# Tuning a nanobody against an immunity protein 35 domain

The target was an immunity protein 35 domain-containing protein from Alphaproteobacteria, possibly a single domain of it.

Target sequence: MNEETATAAFTAFLVRKQTALGEELGRVPIPAERLSAGWAFYYQSSAYLETGNFGDQLVGLGPAVIKDDGTVIEGGSLDRQPEKLLSREG

Starting nanobody: EVQLVESGGGLVQPGGSLRLSCAASGFTLSDYYISWVRQAPGKGLEWIGRIDTGGTIDYNPSLQSLVTISRDNSKNTLYLQMNSLRAEDTATYYCAREDRRTLLLSYWGQGTTVTVSS

In silico complex, binder last:
Amino acid sequence: MNEETATAAFTAFLVRKQTALGEELGRVPIPAERLSAGWAFYYQSSAYLETGNFGDQLVGLGPAVIKDDGTVIEGGSLDRQPEKLLSREG
Amino acid sequence: EVQLVESGGGLVQPGGSLRLSCAASGFTLSDYYISWVRQAPGKGLEWIGRIDTGGTIDYNPSLQSLVTISRDNSKNTLYLQMNSLRAEDTATYYCAREDRRTLLLSYWGQGTTVTVSS
């Protein structure tokens, strides 16, 4: 899966996640990370990305991994090595 | 190795006070944004406050009158002073370091448990 397709899948995930949370979310502005069989993205509240205001930072978030087969894996705050999320089933 | 170790939790009566400690190792605490976060049983995570690299402290407005964050750089330790404790303050208390690249709280201690009960 190329980066453009992975980014589209991540954007769809982000829309679903912000709807579920009731919070506006944005992509952290760092390059998508190529994994052995997927891509990793990071996200946070849009307000925190814009302001740095302490009260706007969401806690407990982790990487979103888009596997090359299209599976989306939502990591948590302890998943510091997104490569390891490739072994999870979506 | 980056480690954060919280301590100072325990059983306290309503109206009481506790000071929690967060001892950092493997990094210089004043080089990072560090937050205190708590989780009451069966509840989600709640931000208490954050100290930045310059020593500026931001609090959750709903908790600001109950808590004080301080830092001792010579001991590489962060503190959370809590006063006028109530049963609703029963929780596991964590310190967490922000990852500057991802803007997520990614390095967490094991937590210290505070129980407010008569």

The target's site combined strand residues Tyr42 and Gln44, helical residues Tyr48 and Phe54, and loops bearing Val28, Ile30, Gln57 to Gly62, and Arg80. The nanobody met it mainly through CDR3, helped by CDR2 and framework residues Leu45, Trp47 and Trp108. Numbering runs sequentially along each chain and follows no antibody scheme.

Nothing was measured in a laboratory: every structure and outcome was computed. Each design was built on and compared with the best so far, called the reference, which at first was the starting nanobody.

## 1. D58V

Introduced into this binder, D58V was a predicted setback for binding. In CDR2, both Asp58 and its valine replacement lay against the target's Phe54, and the binder's Arg101 gained a salt bridge to the target's Glu33. These contacts did not explain the decline.

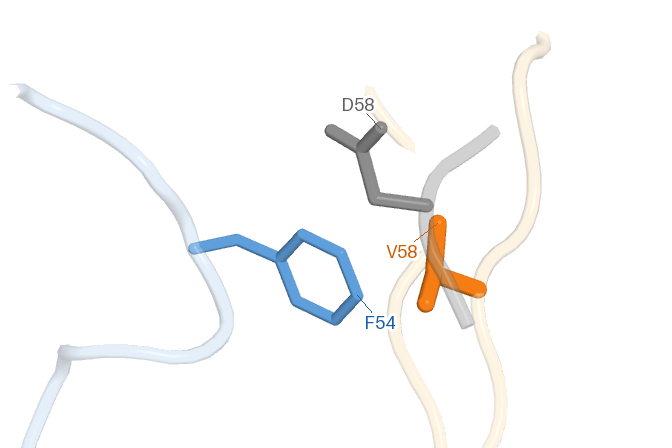
D58V beside the target's Phe54, with the old side chain in gray, the new one in orange and target residues in blue. Here and below, any dashes link polar atoms that lie close in one sampled model; only those that persist from model to model count as bonds in the text.

## 2. E98H

The E98H design came out as likely looser than the reference. Glu98 in CDR3 had hydrogen-bonded to the target's Tyr48 and Gln57, and with histidine the binder could not be placed reliably. A carboxylate accepts hydrogen bonds through both oxygens, an arrangement that an imidazole ring probably could not reproduce.

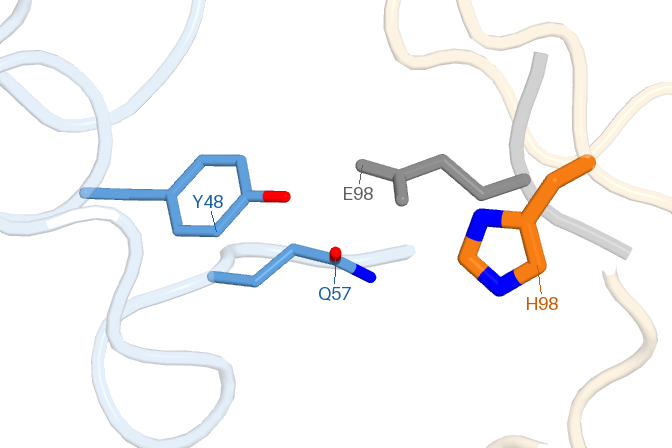
E98H with the target's Tyr48 and Gln57.

## 3. Y107W

When the binder took on Y107W, its engagement with the target was predicted to be preserved. Like tyrosine, tryptophan at this CDR3 position rested against the target's Arg80. Either aromatic face can suit an arginine, and the larger ring apparently added nothing, so Tyr107 stayed.

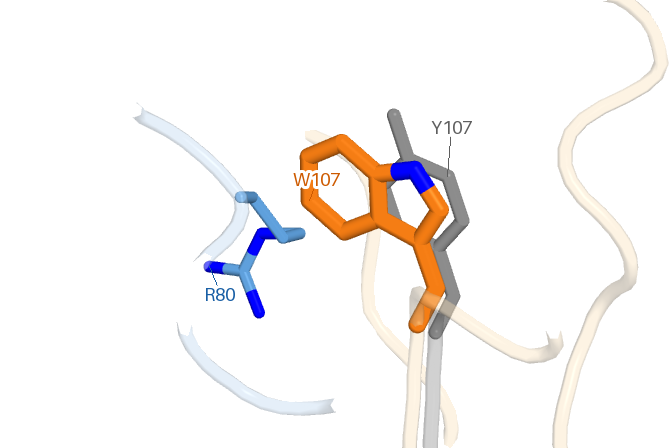
Y107W next to the target's Arg80.

## 4. D58V/R101W/Y107D

For binding to the target, D58V/R101W/Y107D was computed to be highly detrimental. The binder's Asp58, Arg101 and Tyr107 had touched the target's Phe54, Ile30 and Arg80, respectively, but no dependable model of the new complex emerged. D58V had already been unfavorable alone, and the effects of the two CDR3 mutations could not be separated.

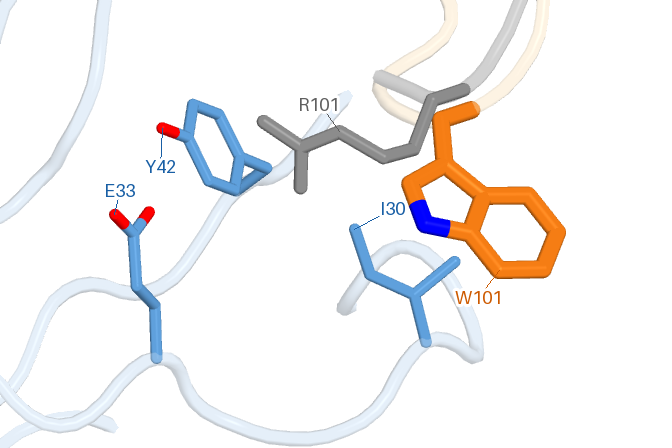
R101W with the target's Ile30, Glu33 and Tyr42.

## 5. R50I

With R50I, predicted binding deteriorated sharply relative to the reference. Arg50 in CDR2 had hydrogen-bonded to the target's Tyr48 and Gly52 backbone while leaning on Phe54. The mutant's placement was uncertain. Isoleucine plausibly gave up those polar bonds while still taking up space with a rigid, branched side chain.

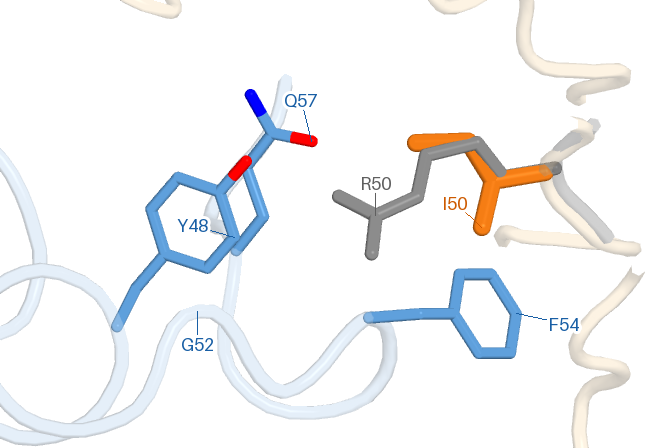
R50I, laid onto the reference's pose, with the target's Tyr48, Gly52, Phe54 and Gln57.

## 6. Y59M/T102M/S106H

Introduced together, Y59M/T102M/S106H set modelled binding back. Tyr59 in CDR2 had only grazed the target's Phe54. In CDR3, Thr102 had sat against the target's Tyr42, and Ser106 had met its Arg80 through packing and a backbone hydrogen bond. With three mutations and no trustworthy pose, the cause remained open.

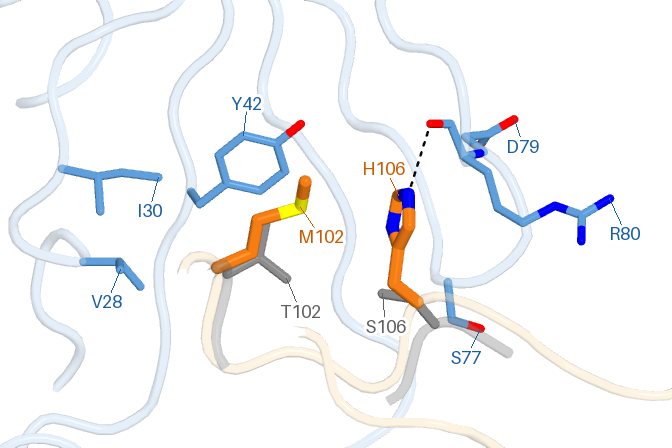
T102M and S106H amid target residues including Ile30, Tyr42 and Arg80.

## 7. Y59R

The Y59R design was predicted to bind on par with the reference. Arginine made no lasting target contact in place of tyrosine's faint one with Phe54, and the binder's Trp47 lost touch with the target's Gly55. This CDR2 position seemed peripheral, and the mutation was not kept.

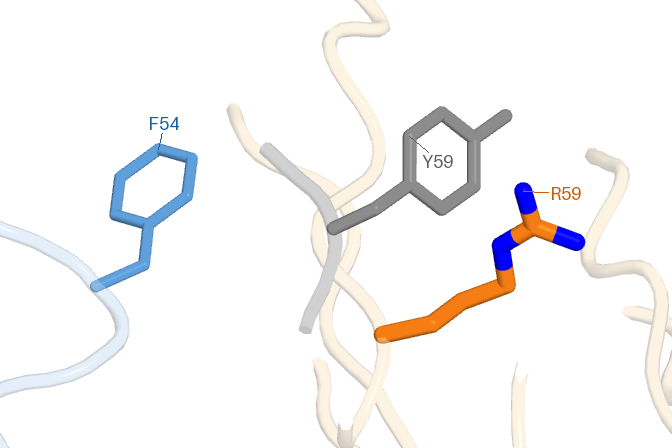
Y59R with the target's Phe54.

## 8. L104W

Once the binder took on L104W, its expected engagement was severely impaired. Leu104 in CDR3 had nestled against the target's Tyr42, Leu61 and Gly62, whereas the tryptophan design found no convincing fit. The space between strand and loop was probably too tight for an indole ring.

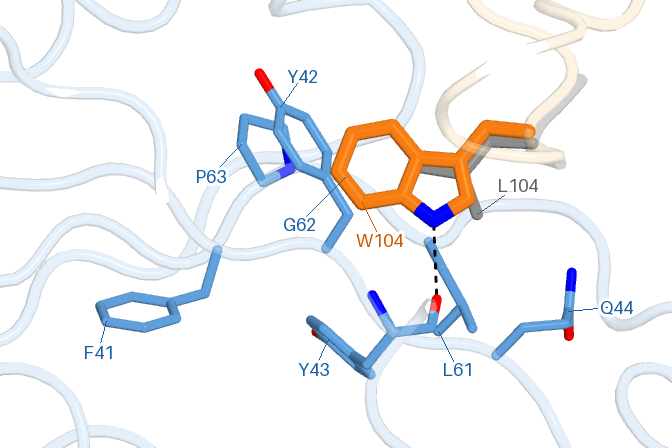
L104W among target residues including Tyr42, Leu61 and Gly62.

## 9. R50V/S106Q/Y107W

For predicted binding, R50V/S106Q/Y107W was strongly detrimental, and the pose was left in doubt. Valine could not supply Arg50's hydrogen bonds to the target's Tyr48 and Gly52, while both CDR3 mutations altered neighbors of the target's Arg80. The resemblance to R50I made R50V a suspect, although S106Q was never tested alone.

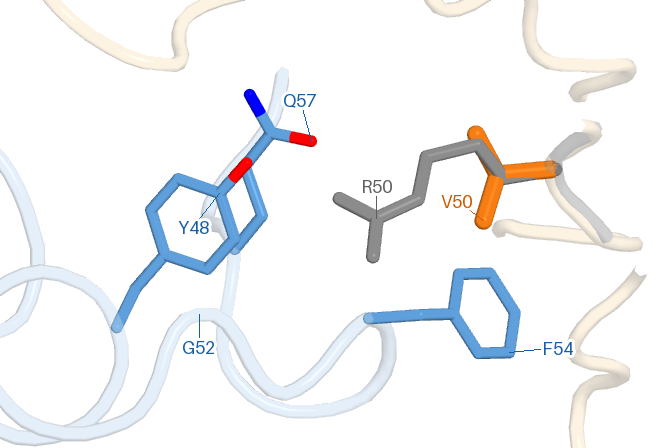
R50V, superimposed on the reference's pose, with the target's Tyr48, Gly52, Phe54 and Gln57.

## 10. Y33H/R101Y/L103H

Relative to the reference, Y33H/R101Y/L103H weakened computed binding. Tyr33 in CDR1 had brushed the target's Tyr48, and Arg101 in CDR3 had contacted its Ile30. The binder's Leu103 had rested on the target's Val28 and formed backbone hydrogen bonds with its Gln44 and Gln57. A polar ring at 103 may have disturbed this arrangement, but the new geometry was unreliable and no mutation was isolated.

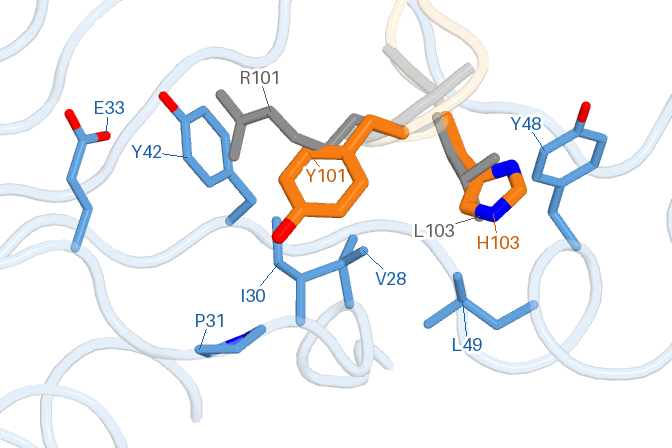
L103H and R101Y with target residues including Val28, Ile30 and Tyr48.

## 11. R50G/D58N/T102I

Introduced into the binder, R50G/D58N/T102I was a large predicted improvement for binding, and this design became the reference. In CDR2, Gly50 lost arginine's hydrogen bonds, and both it and Asn58 only skimmed the target's Phe54. The binder's Tyr33, however, now packed against that ring. In CDR3, Ile102 kept threonine's contact with the target's Tyr42.

Removing the side chain at 50 may have let Phe54 settle against the nanobody, and isoleucine may have offered Tyr42 a better nonpolar surface. This design alone could not apportion the credit.

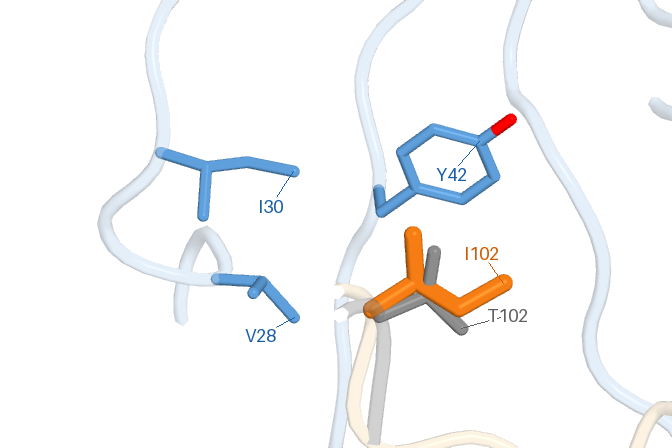
T102I with the target's Val28, Ile30 and Tyr42.

## 12. G50R/N58T/I102T

The G50R/N58T/I102T design was modelled as much looser than the new reference. It restored the binder's original Arg50 and Thr102 and placed threonine at 58, changing residues that had faced the target's Phe54 and Tyr42. No reliable pose resulted, which suggested that at least one of the three adopted mutations mattered.

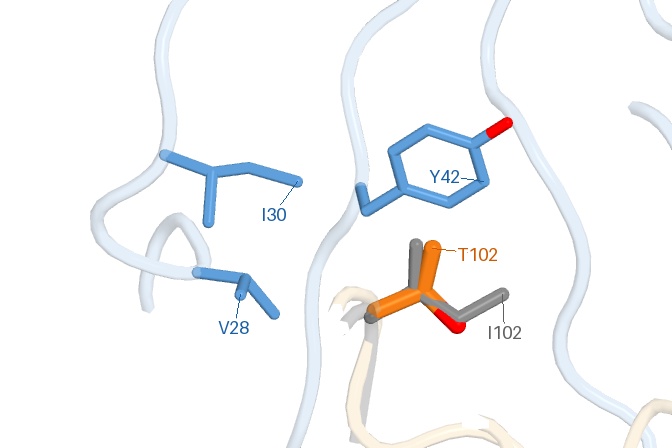
I102T with the target's Val28, Ile30 and Tyr42.

## 13. G50R

When the binder took on G50R alone, its predicted engagement was greatly impaired. Arginine again hydrogen-bonded to the target's Tyr48 and pressed on Phe54, but framework residue Val37 lost contact with the target's Val59.

This reversal isolated position 50: alongside Asn58 and Ile102, glycine was strongly preferred. One reading is that bulk here hindered a close fit, a cost that arginine partly repaid with hydrogen bonds and that isoleucine and valine could not. A residue can make attractive contacts and still hold a design back.

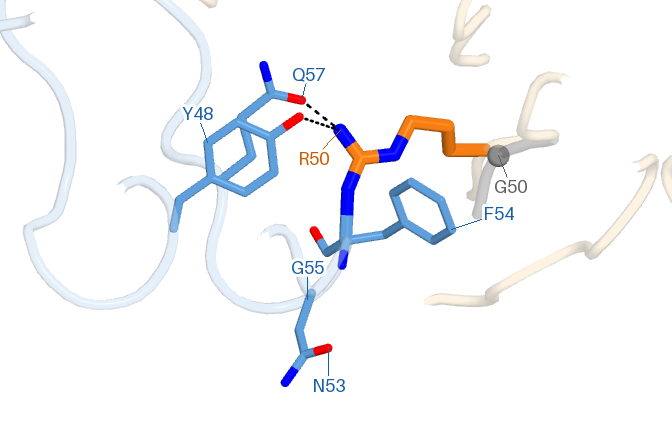
G50R with target residues including Tyr48, Phe54 and Gln57.

## 14. T28I

For binding to the target, T28I was computed to be neutral. Neither residue at this CDR1 position made a persistent target contact. The binder's Trp47 lost its packing against the target's Phe54 without evident cost, and the reference stood.

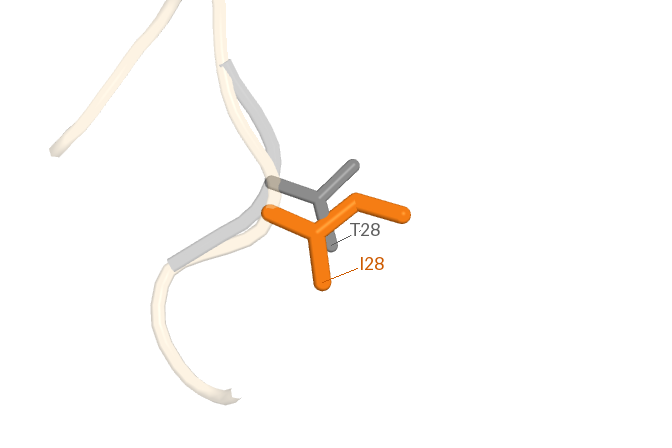
T28I, with no target residue near enough to be drawn.

## 15. L104F

With L104F, expected binding fell far below that of the reference. The binder's Leu104 had fitted against the target's Leu61 and Gly62, and the phenylalanine design could not be positioned with confidence. Together with L104W, this suggested a space shaped for leucine and unsuited to broad, rigid rings.

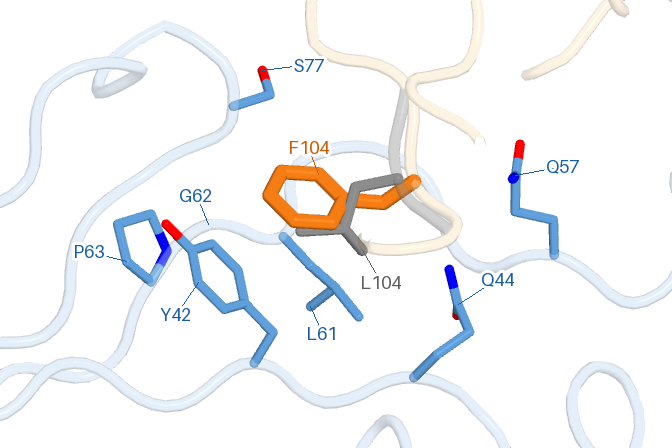
L104F among target residues including Tyr42, Leu61 and Gly62.

## 16. Y33I

Introduced into the reference, Y33I improved predicted binding and was carried forward. Isoleucine preserved this CDR1 position's contact with the target's Phe54, while Leu105 in CDR3 gained packing against the target's Gln57. The smaller hydrophobic side chain perhaps allowed the surfaces to sit closer.

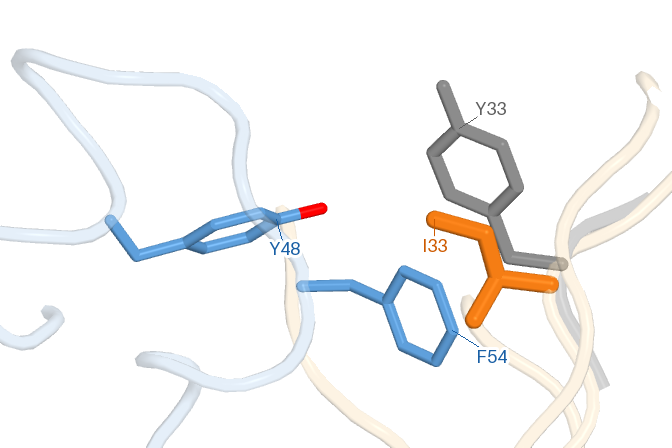
Y33I with the target's Tyr48 and Phe54.

## 17. L105Y

The L105Y design was predicted to bind more tightly than the reference, which it replaced. Tyrosine in CDR3 retained leucine's packing against the target's Gln57 and Val59 and added a hydrogen bond to Gln57. Elsewhere, the binder's Leu103 gained contact with the target's Tyr48, while its Arg101 parted from the target's Ile30. A ring bearing a hydroxyl plausibly suited this partly polar, partly nonpolar patch.

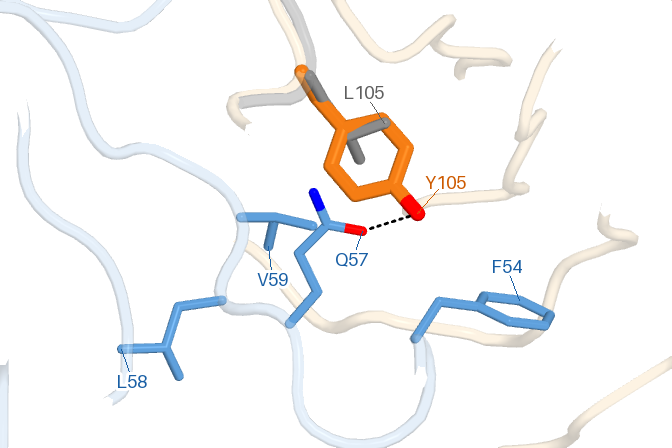
L105Y with the target's Phe54, Gln57, Leu58 and Val59.

## The final design

The best design overall was design 17, which carried Y33I/R50G/D58N/T102I/L105Y. It had a confidently modelled interface and far better predicted binding than the starting nanobody.

Final sequence: EVQLVESGGGLVQPGGSLRLSCAASGFTLSDYIISWVRQAPGKGLEWIGGIDTGGTINYNPSLQSLVTISRDNSKNTLYLQMNSLRAEDTATYYCAREDRRILLYSYWGQGTTVTVSS

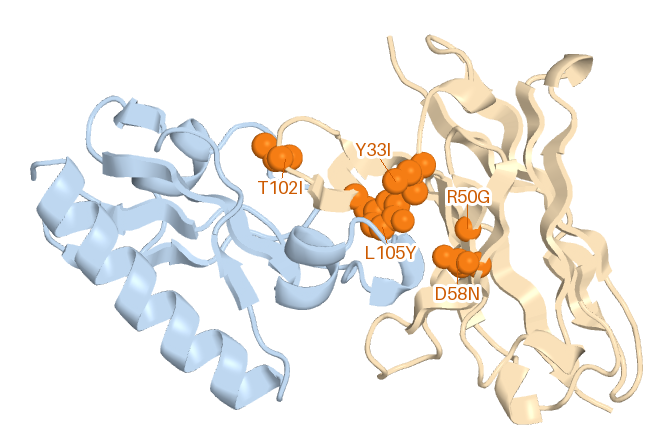
The whole final complex, with the target in pale blue, the binder in pale orange and side chains that differ from the start as orange spheres.

## What this target wants from a binder

Around the target's Phe54, the predictions favored leaving room at binder position 50 and surrounding the ring with the binder's Ile33, Trp47, Asp52 and Asn58, the last also hydrogen-bonding to the target's Asn53.

In CDR3, they favored a hydrogen-bond acceptor, Glu98, for the target's Tyr48 and Gln57, followed by an aliphatic stretch of Ile102, Leu103 and Leu104 over the target's Val28, Tyr42 and Leu61. The binder's Tyr105 supplied both packing and a hydrogen bond, while Ser106 and an aromatic residue at 107 met the target's Arg80. Nonpolar framework residues completed the interface, with Val37, Leu45 and Trp47 on the target's Val59, and Trp108 on its Ser77 and Leu78. The individual benefits of the binder's Asn58 and Ile102 were never isolated.

The predictions argued against aromatic rings at binder position 104, histidine at 98, arginine or branched side chains at 50 and, at least in the starting nanobody, valine at 58.